Antibody Fv variants against a 2Fe-2S domain protein

Target, a 2Fe-2S iron-sulfur cluster binding domain-containing protein from Eubacteriales: MNDYRITDGATGEAFLCHSDENLLAAMRRSGKGPIKTGCFGGGCGVCKVRISDGRYHVFKKMSRAHISPEEEEQSIVLACCVKPLSNITLIKA

Starting Fv, heavy and light variable domains: VH: EVQLVESGGGLVQPGGSLRLSCAASGFTISKSRMHWVRQAPGKGLEWVASILLVSGRTSYADSVKGRFTISADTSKNTAYLQMNSLRAEDTAVYYCARQIVMDDDGIVDPNRALLYWGQGTLVTVSS VL: DIQMTQSPSSLSASVGDRVTITCRASQSIFRRLAWYQQKPGKAPKLLIYSATRLQSGVPSRFSGSRSGTDFTLTISSLQPEDFATYYCQQFWTGPLTFGQGTKVEIK

Structure prediction before any mutation:
């Protein structure tokens, strides 16, 4: 199991995310990152982040009600649907 | 082996139309953002248009909006650039280029750039 | 739109010289910057992506660096096959934009 360093690109704040853990779960567990509150499970669209650097796996289909094609093109994701494959830098979308 | 082959260039009068093709082999274009980039004689590179195949979302440079249309046909593994209302300043070599967006396993690397390029097709717009 | 200002427009150097080309983005693009090499009559070739990462198969004498919105391509020891035109390109936000190019000529 690998741990990756996730950095909030706006603040420089960093936290660990396990390779089998989604980014939202890591934020909630650490209390760090651009999503300070939000719904568990990703159905409400509040966990939008833009990935500015790093590789990731979209392991769960993201609803078009929350992620438009234009947003997807800009690497905007729902943090609950994404697991890291490298160190990640992200910003609140 | 990944290969991109452009075709459809030629000589055309101002106000005319051309359709460029970019035939891809060695990969399926469905997981890519395909681009057209042009270079006028003796000048630099200018991005023209892109299409994100997973969504069909298109983007255009301001210089070509309303005149050019990028499209793709995944069954033929080919991207297209329809060029209408051509002007002398559209004279250039037109390259197609591939940006990998998501691999077969759903892995995304948003920092990838234009790795694969065709050899280009010349479009000359003159009276 | 994001402007990419590349300098110098041209330079002459001798084999073995250290060559530095710079590119400035008009706003933050994070690490969404690439460097390309283009020889006459050929398509561009990707050298550097993610501002600093060397593309597979590219000689290690090429390197990229970033400081804020300032980006640098360095050739540590210029070889005869390195004279070409070099372009930076941002791909953070559309429309995608290239720098105007830097022609490197061998003295």
């Amino acid at each position: 199991m690998n741990d990756y360093r996730i950095t909030d690109g706006a603040t420089g704040e960093a936290f660990l995310c396990h390779s089998d853990e989604n980014l939202l779960a890591a934020m909630r567990r650490s209390g760090k990152g651009p999503i300070k509150t939000g719904c568990f499970g990703g159905g409400c669209g509040v966990c939008k982040v833009r990935i500015s650097d790093g590789r990731y796996h979209v392991f769960k289909k993201m609803s078009r009600a929350h992620i438009s094609p234009e947003e997807e093109e800009q690497s905007i994701v729902l943090a609950c649907c994404v697991k890291p494959l490298s160190n990640i830098t992200l910003i609140k979308a | 082996e990944v290969q991109l082959v452009e075709s459809g260039g030629g000589l055309v009068q101002p106000g005319g139309s051309l359709r460029l093709s970019c035939a891809a082999s060695g990969f399926t274009i469905s997981k890519s953002r395909m681009h057209w980039v042009r270079q006028a004689p003796g000048k630099g590179l200018e991005w023209v248009a892109s299409i994100l195949l997973v969504s069909g979302r298109t983007s255009y440079a301001d210089s070509v909006k309303g005149r050019f249309t990028i499209s793709a046909d995944t069954s033929k593994n080919t991207a297209y650039l329809q060029m209408n209302s051509l002007r002398a300043e559209d004279t250039a070599v037109y390259y197609c280029a591939r940006q990998i967006v998501m691999d077969d396993d759903g892995i995304v690397d948003p920092n990838r750039a234009l790795l694969y390029w065709g050899q280009g097709t010349l479009v000359t717009v003159s009276s | 739109d994001i402007q990419m200002t590349q300098s110098p427009s041209s330079l002459s150097a001798s084999v073995g010289d250290r060559v530095t080309i710079t590119c400035r983005a008009s706003q933050s693009i994070f690490r969404r910057l690439a460097w390309y090499q283009q020889k006459p009559g050929k398509a561009p070739k990707l050298l550097i992506y993610s501002a600093t990462r060397l593309q597979s198969g590219v000689p290690s004498r090429f390197s990229g660096s970033r400081s804020g919105t300032d980006f640098t391509l360095t050739i540590s020891s210029l070889q005869p096959e390195d004279f070409a035109t070099y372009y930076c390109q941002q791909f953070w936000t559309g429309p995608l934009t290239f720098g105007q190019g830097t022609k490197v000529e061998i003295k």

The target site ran along strand residues Arg50 to Asp53 and Tyr56 to Val58, joined by a turn at Gly54 and Arg55, with Leu85 and Ile91 nearby. Beside these lay an acidic helix carrying Pro69, Glu70, Glu72 and Glu73. Heavy CDR-H3 lay along the strand edge, CDR-H1 and CDR-H2 faced the helix, and the light chain covered target Arg50 to Asp53.

All structures and binding changes here were computed, and none was measured at the bench. Each variant was compared with the template, meaning the best design up to that point. Numbering is sequential along each chain and follows no antibody scheme.

1. Heavy p.Ile107Val shortened a CDR-H3 side chain that rested on target Leu85. Under this substitution, predicted binding was essentially unaffected, and the template was kept. Valine still reached Leu85, so the extra methyl group of isoleucine was probably dispensable. Elsewhere, heavy Ser55 lost contact with target Pro69.

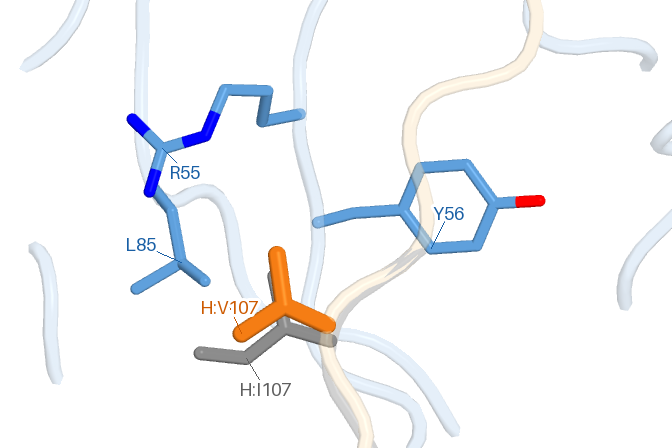
Heavy p.Ile107Val beside target Arg55, Tyr56 and Leu85, with the old side chain in gray, the new one in orange and target residues in blue. The close-ups each come from a single predicted structure, whose polar contacts are dashed; some don't hold up in repeat predictions, and the text doesn't count them.

2. Heavy p.Asp105Leu and p.Gly106Leu changed neighbouring CDR-H3 residues whose backbones hydrogen-bonded to target His57 and Val58, respectively. The variant's predicted affinity decreased, and it was dropped. The complex could not be modelled reliably. Leucine can make the same backbone bonds, so the old contacts did not explain the loss, although a change in the loop's preferred shape was possible.

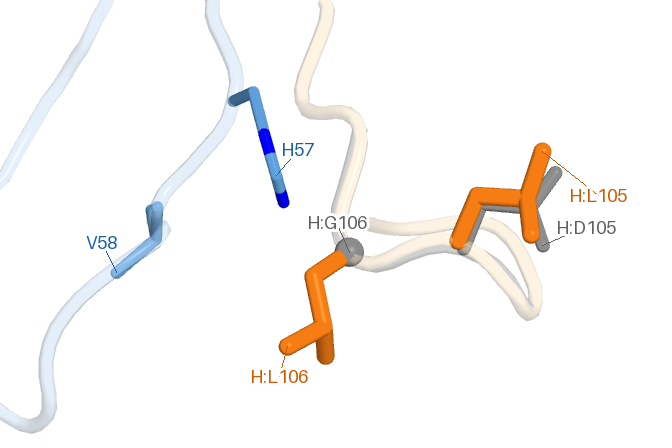
Heavy p.Asp105Leu and p.Gly106Leu with target His57 and Val58.

3. Heavy p.Arg57Lys was examined with light p.Trp92Ser. The CDR-H2 arginine had lain against target Glu70 and Glu73, forming a salt bridge with Glu70. The CDR-L3 tryptophan had covered target Arg50, Ser52 and Ile91, with a backbone hydrogen bond to Arg50. Modelled binding was greatly diminished by the pair, and the template stood. No dependable placement emerged. Lysine kept the charge whereas serine gave up a broad aromatic surface, making the light substitution the likelier cause.

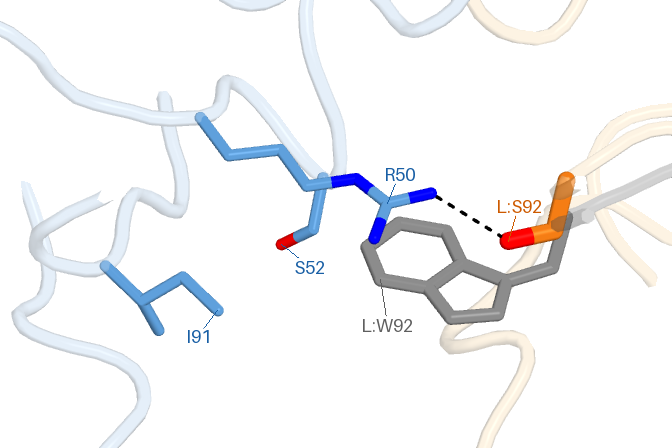
Light p.Trp92Ser with target Arg50, Ser52 and Ile91.

4. Heavy p.Asp105Leu returned, now with heavy p.Pro110Arg. The aspartate's backbone had bonded to target His57, and the proline had sat against target Tyr56. Under these substitutions, predicted binding was much worse, and neither was retained. The binding geometry was again uncertain. Proline restricts the backbone, so replacing it may have loosened CDR-H3, but the aspartate substitution, shared with variant 2, could also have contributed.

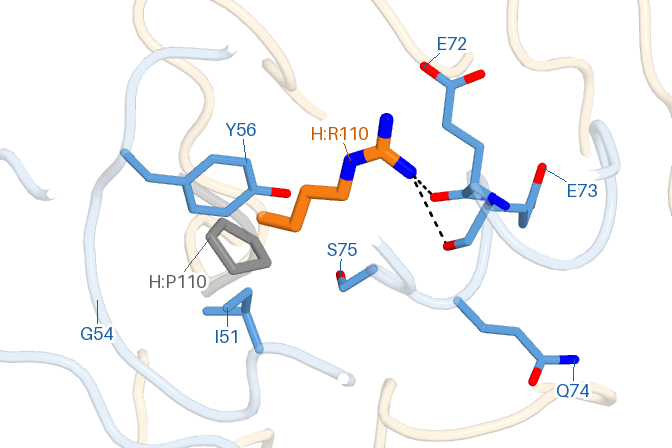
Heavy p.Pro110Arg among target Ile51, Gly54, Tyr56 and Glu72 to Ser75.

5. Heavy p.Arg57Leu removed the arginine that touched target Glu70 and Glu73 and paired with the charge of Glu70. Heavy p.Gly106Arg added a side chain where only the backbone had bonded to target Val58. The variant's computed affinity increased greatly, and it became the template. Heavy Leu57 still lay against both glutamates, while heavy Arg106 kept the backbone bond and also leaned on Val58. Heavy Asn111 gained hydrogen bonds to the backbone of target Ser52 and Gly54, and light Phe30 reached target Gly9. The Fv seemed to sit more closely without needing the Glu70 salt bridge, though the gain could not be assigned to either substitution.

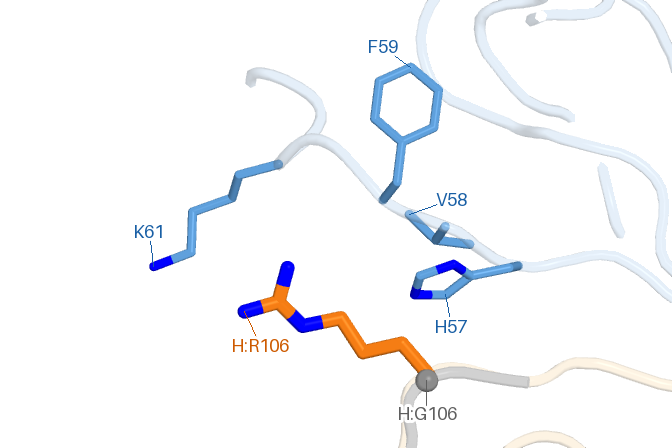
Heavy p.Gly106Arg with target His57, Val58, Phe59 and Lys61.

6. Heavy p.Asn111Leu was examined with light p.Arg31Lys. The asparagine had hydrogen-bonded to target Asp53 and the backbone of Ser52 and Gly54, and the CDR-L1 arginine had formed a salt bridge with Asp53. Predicted binding was sharply diminished by them, leaving the template unchanged. The Fv had no reliable position on the target. Leucine cannot make side-chain hydrogen bonds, so it probably suited this polar turn poorly.

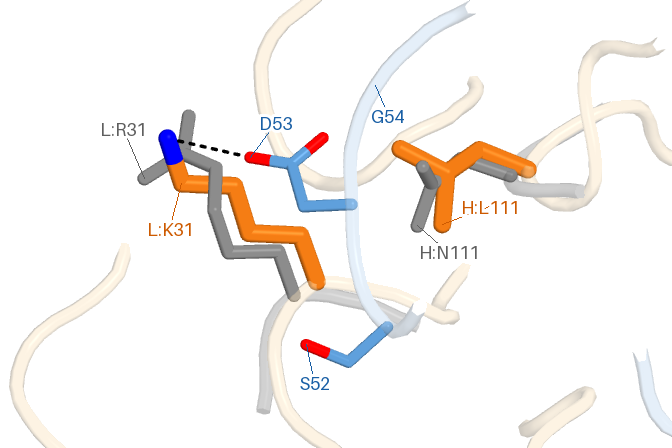
Heavy p.Asn111Leu and light p.Arg31Lys with target Ser52, Asp53 and Gly54.

7. Heavy p.Val108Phe enlarged a residue that paired backbone to backbone with target Tyr56 and rested against it. Light p.Trp92Tyr put a smaller ring in place of the one covering target Arg50, Ser52 and Ile91. Under the two substitutions, modelled binding was far worse, and both were discarded. Heavy Phe108 kept its contacts and added target Val58. Light Tyr92 gained a hydrogen bond to Arg50 but no longer covered Ser52 or Ile91, and heavy Asn111 lost its bonds to the target backbone. The new contacts apparently did not make up for those lost.

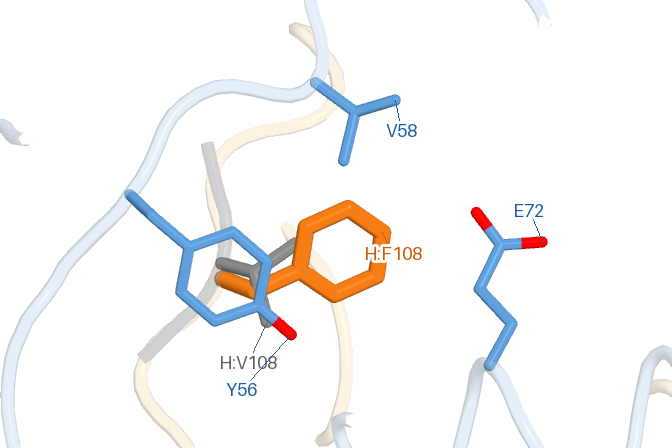
Heavy p.Val108Phe with target Tyr56, Val58 and Glu72.

8. Heavy p.Arg106Gly restored the starting glycine, removing a side chain that touched target Val58. Light p.Trp92Tyr again replaced the ring over target Arg50, Ser52 and Ile91. The variant's predicted affinity decreased steeply, and the template remained. No trustworthy complex was obtained. This was the third large loss involving light Trp92, which suggested that the indole mattered, although it was never replaced alone.

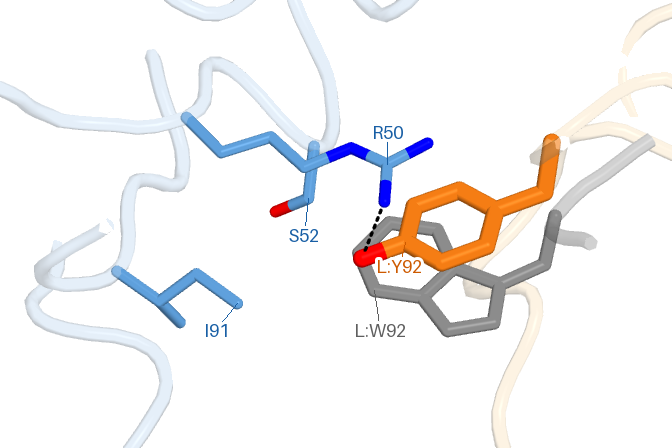
Light p.Trp92Tyr with target Arg50, Ser52 and Ile91.

9. Heavy p.Leu52Phe was examined alone, at a CDR-H2 position that lay against target Glu73. Computed binding was enhanced by it, and the variant became the template. The phenylalanine only grazed target Glu72 and Glu73, while heavy Pro110 lost contact with target Ser75 and heavy Asn111 lost its bond to target Ser52. The gain belonged to this substitution, but the contacts did not explain it.

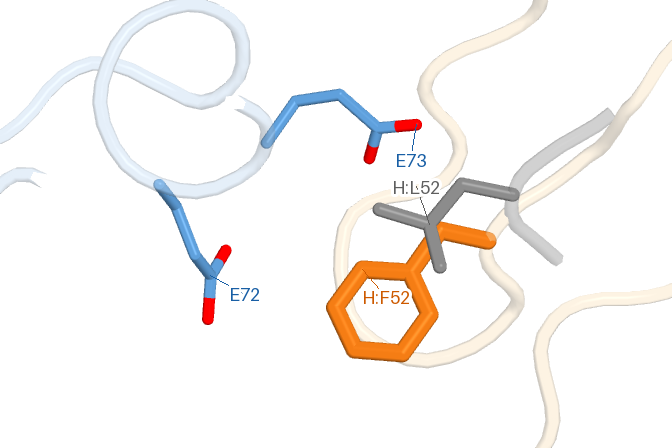
Heavy p.Leu52Phe with target Glu72 and Glu73.

10. Heavy p.Ser55Tyr enlarged a CDR-H2 residue that brushed target Arg64, Pro69 and Glu72. Heavy p.Val108Glu put a charge in place of the valine lying along target Tyr56. Under this pair, predicted binding was much worse, and it was not carried forward. The complex could not be placed with confidence. Glutamate may have been unfavorable beside Tyr56 and the acidic helix, or tyrosine may have crowded that helix.

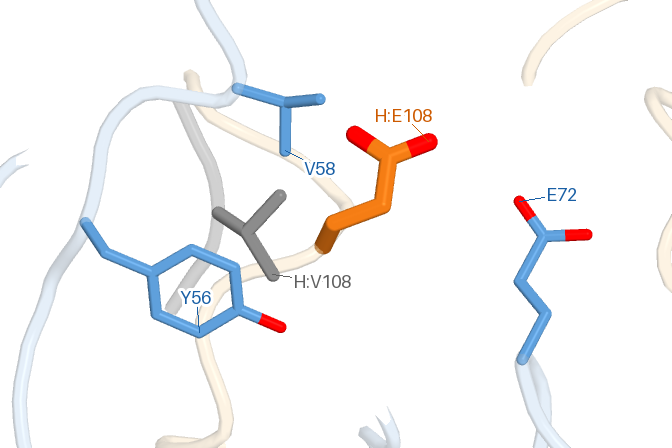
Heavy p.Val108Glu, laid onto the earlier design's pose, with target Tyr56, Val58 and Glu72.

11. Heavy p.Ile107Leu reshaped the side chain on target Leu85, and heavy p.Asn111Gln lengthened the amide that bonded to target Asp53 and the Gly54 backbone. The variant's expected affinity decreased, so the template was kept. Leucine still touched Leu85. Glutamine bonded to Asp53 but no longer rested against it, and exchanged the Gly54 bond for one to target Ser52. Heavy Asp105 lost its bond to target His57, and light Arg31 packed less closely on Asp53. The longer amide may have nudged these neighbours out of place.

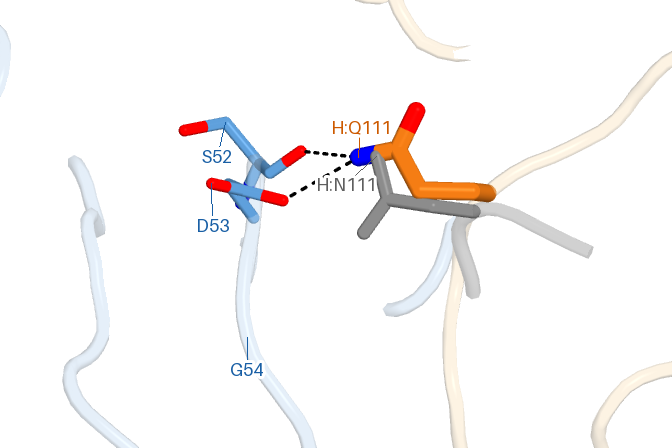
Heavy p.Asn111Gln with target Ser52, Asp53 and Gly54.

12. Heavy p.Ile100Glu, at a CDR-H3 position with no lasting target contact, was examined with light p.Arg31Lys, at the salt bridge to target Asp53. Predicted binding was largely unaffected by them, and the template stayed. The glutamate made no steady contact either, and the lysine only skimmed Asp53. Heavy Asp105 lost its bond to target His57, and heavy Arg106 its packing on target Val58. The salt bridge thus seemed expendable, which pointed toward heavy p.Asn111Leu as the main problem in variant 6.

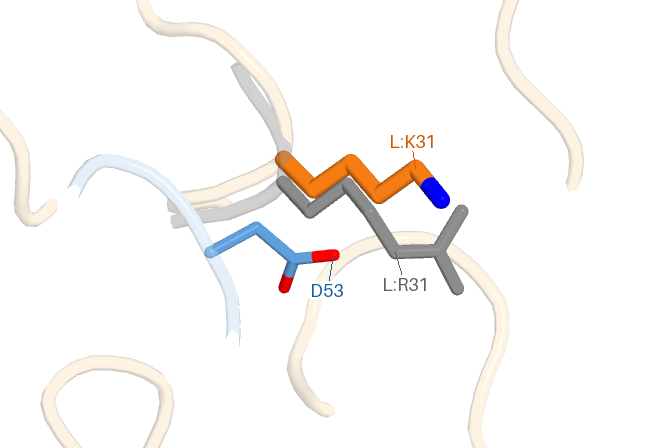
Light p.Arg31Lys with target Asp53.

13. Light p.Phe91Asp and p.Gly94Asn changed CDR-L3 residues that had no steady contact with the target. Under these substitutions, modelled binding was better, and both entered the template. Light Asn94 hydrogen-bonded to target Glu73, while light Asp91 stayed out of contact. CDR-H3 also shifted: heavy Met102 met target Arg55, heavy Asp109 formed a salt bridge with it, and heavy Pro110 moved from target Tyr56 to Asp53. Heavy Asp105 lost its bond to target His57, and heavy Arg106 its packing on target Val58. The new polar contacts plausibly drove the gain, but neither substitution was tested alone.

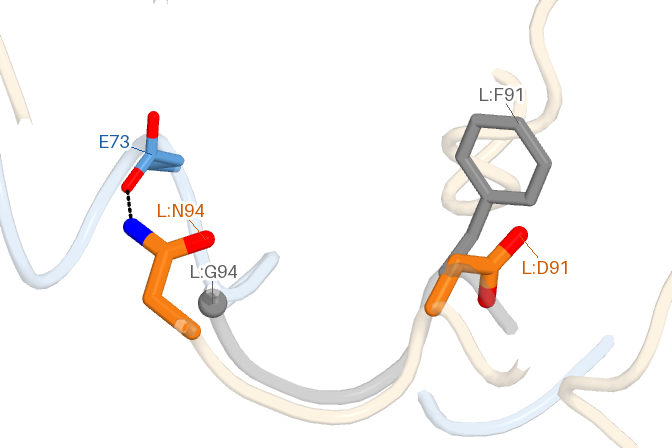
Light p.Phe91Asp and p.Gly94Asn with target Glu73.

14. Heavy p.Arg106Phe replaced a residue that now only brushed target Tyr56 and His57. Light p.Arg32Asn removed a CDR-L1 positive charge lying close to the like charge of target Arg50. The variant's predicted affinity decreased greatly, and it was set aside. Heavy Phe106 made a backbone bond to target Val58, heavy Pro110 reached target Ile51, and light Asn32 just grazed target Ser52. Light Phe30 and Trp92, however, both lost contact with Ser52. Light Arg32 may have helped position those rings despite its unfavorable charge.

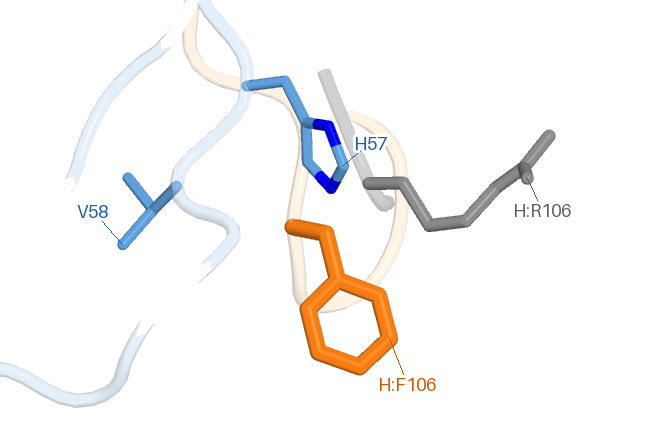
Heavy p.Arg106Phe with target His57 and Val58.

15. Light p.Ser50Thr was examined at a CDR-L2 serine that hydrogen-bonded to target Asp53. Computed binding was about unaffected by it, and the template was retained. Threonine made only marginal contact with Asp53, suggesting that this hydrogen bond contributed little.

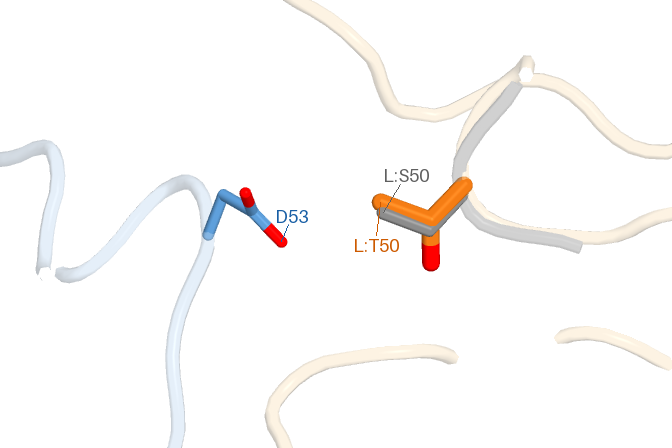
Light p.Ser50Thr with target Asp53.

Variant 13 was the best design overall, with a confidently modelled interface and far better predicted binding than the start. It carried heavy p.Leu52Phe, p.Arg57Leu and p.Gly106Arg, and light p.Phe91Asp and p.Gly94Asn.

Final Fv: VH: EVQLVESGGGLVQPGGSLRLSCAASGFTISKSRMHWVRQAPGKGLEWVASIFLVSGLTSYADSVKGRFTISADTSKNTAYLQMNSLRAEDTAVYYCARQIVMDDDRIVDPNRALLYWGQGTLVTVSS VL: DIQMTQSPSSLSASVGDRVTITCRASQSIFRRLAWYQQKPGKAPKLLIYSATRLQSGVPSRFSGSRSGTDFTLTISSLQPEDFATYYCQQDWTNPLTFGQGTKVEIK

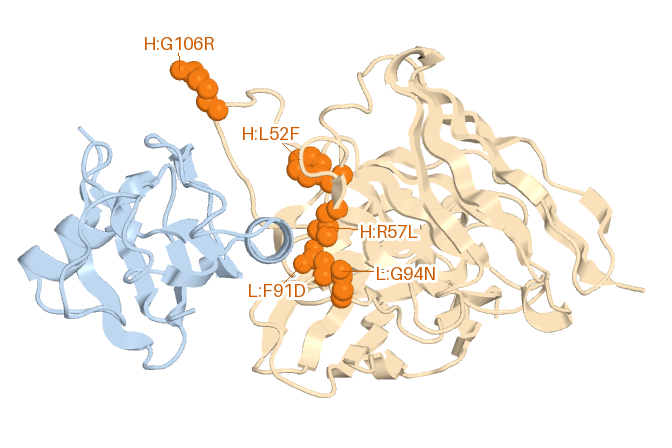
The whole final complex, with the target in pale blue, the binder in pale orange and side chains that differ from the start as orange spheres.

The predictions favored large aromatic side chains over target Ser52 and Ile91, supplied by light Trp92 and Phe30. Along the strand edge they favored a compact hydrophobic residue at heavy 108, paired through its backbone with target Tyr56, and an aliphatic residue at heavy 107 against target Leu85. Target Arg55 was met by heavy Asp109 and Met102. On the helix, heavy Leu57 lay against target Pro69, Glu70 and Glu73, with phenylalanine preferred at heavy 52. Target Glu73 took charged or hydrogen-bonding partners in heavy Arg33, heavy Arg112 and light Asn94.

The predictions disfavored variants that shrank light Trp92, put a bulky or acidic residue at heavy 108, or replaced heavy Asp105, Pro110 or Asn111, or light Arg32. All of these came in paired substitutions, so blame for any one remained an inference. Salt bridges to target Glu70 and Asp53 appeared optional, and the modelled interface seemed to depend more on keeping aromatic coverage and the shape of CDR-H3.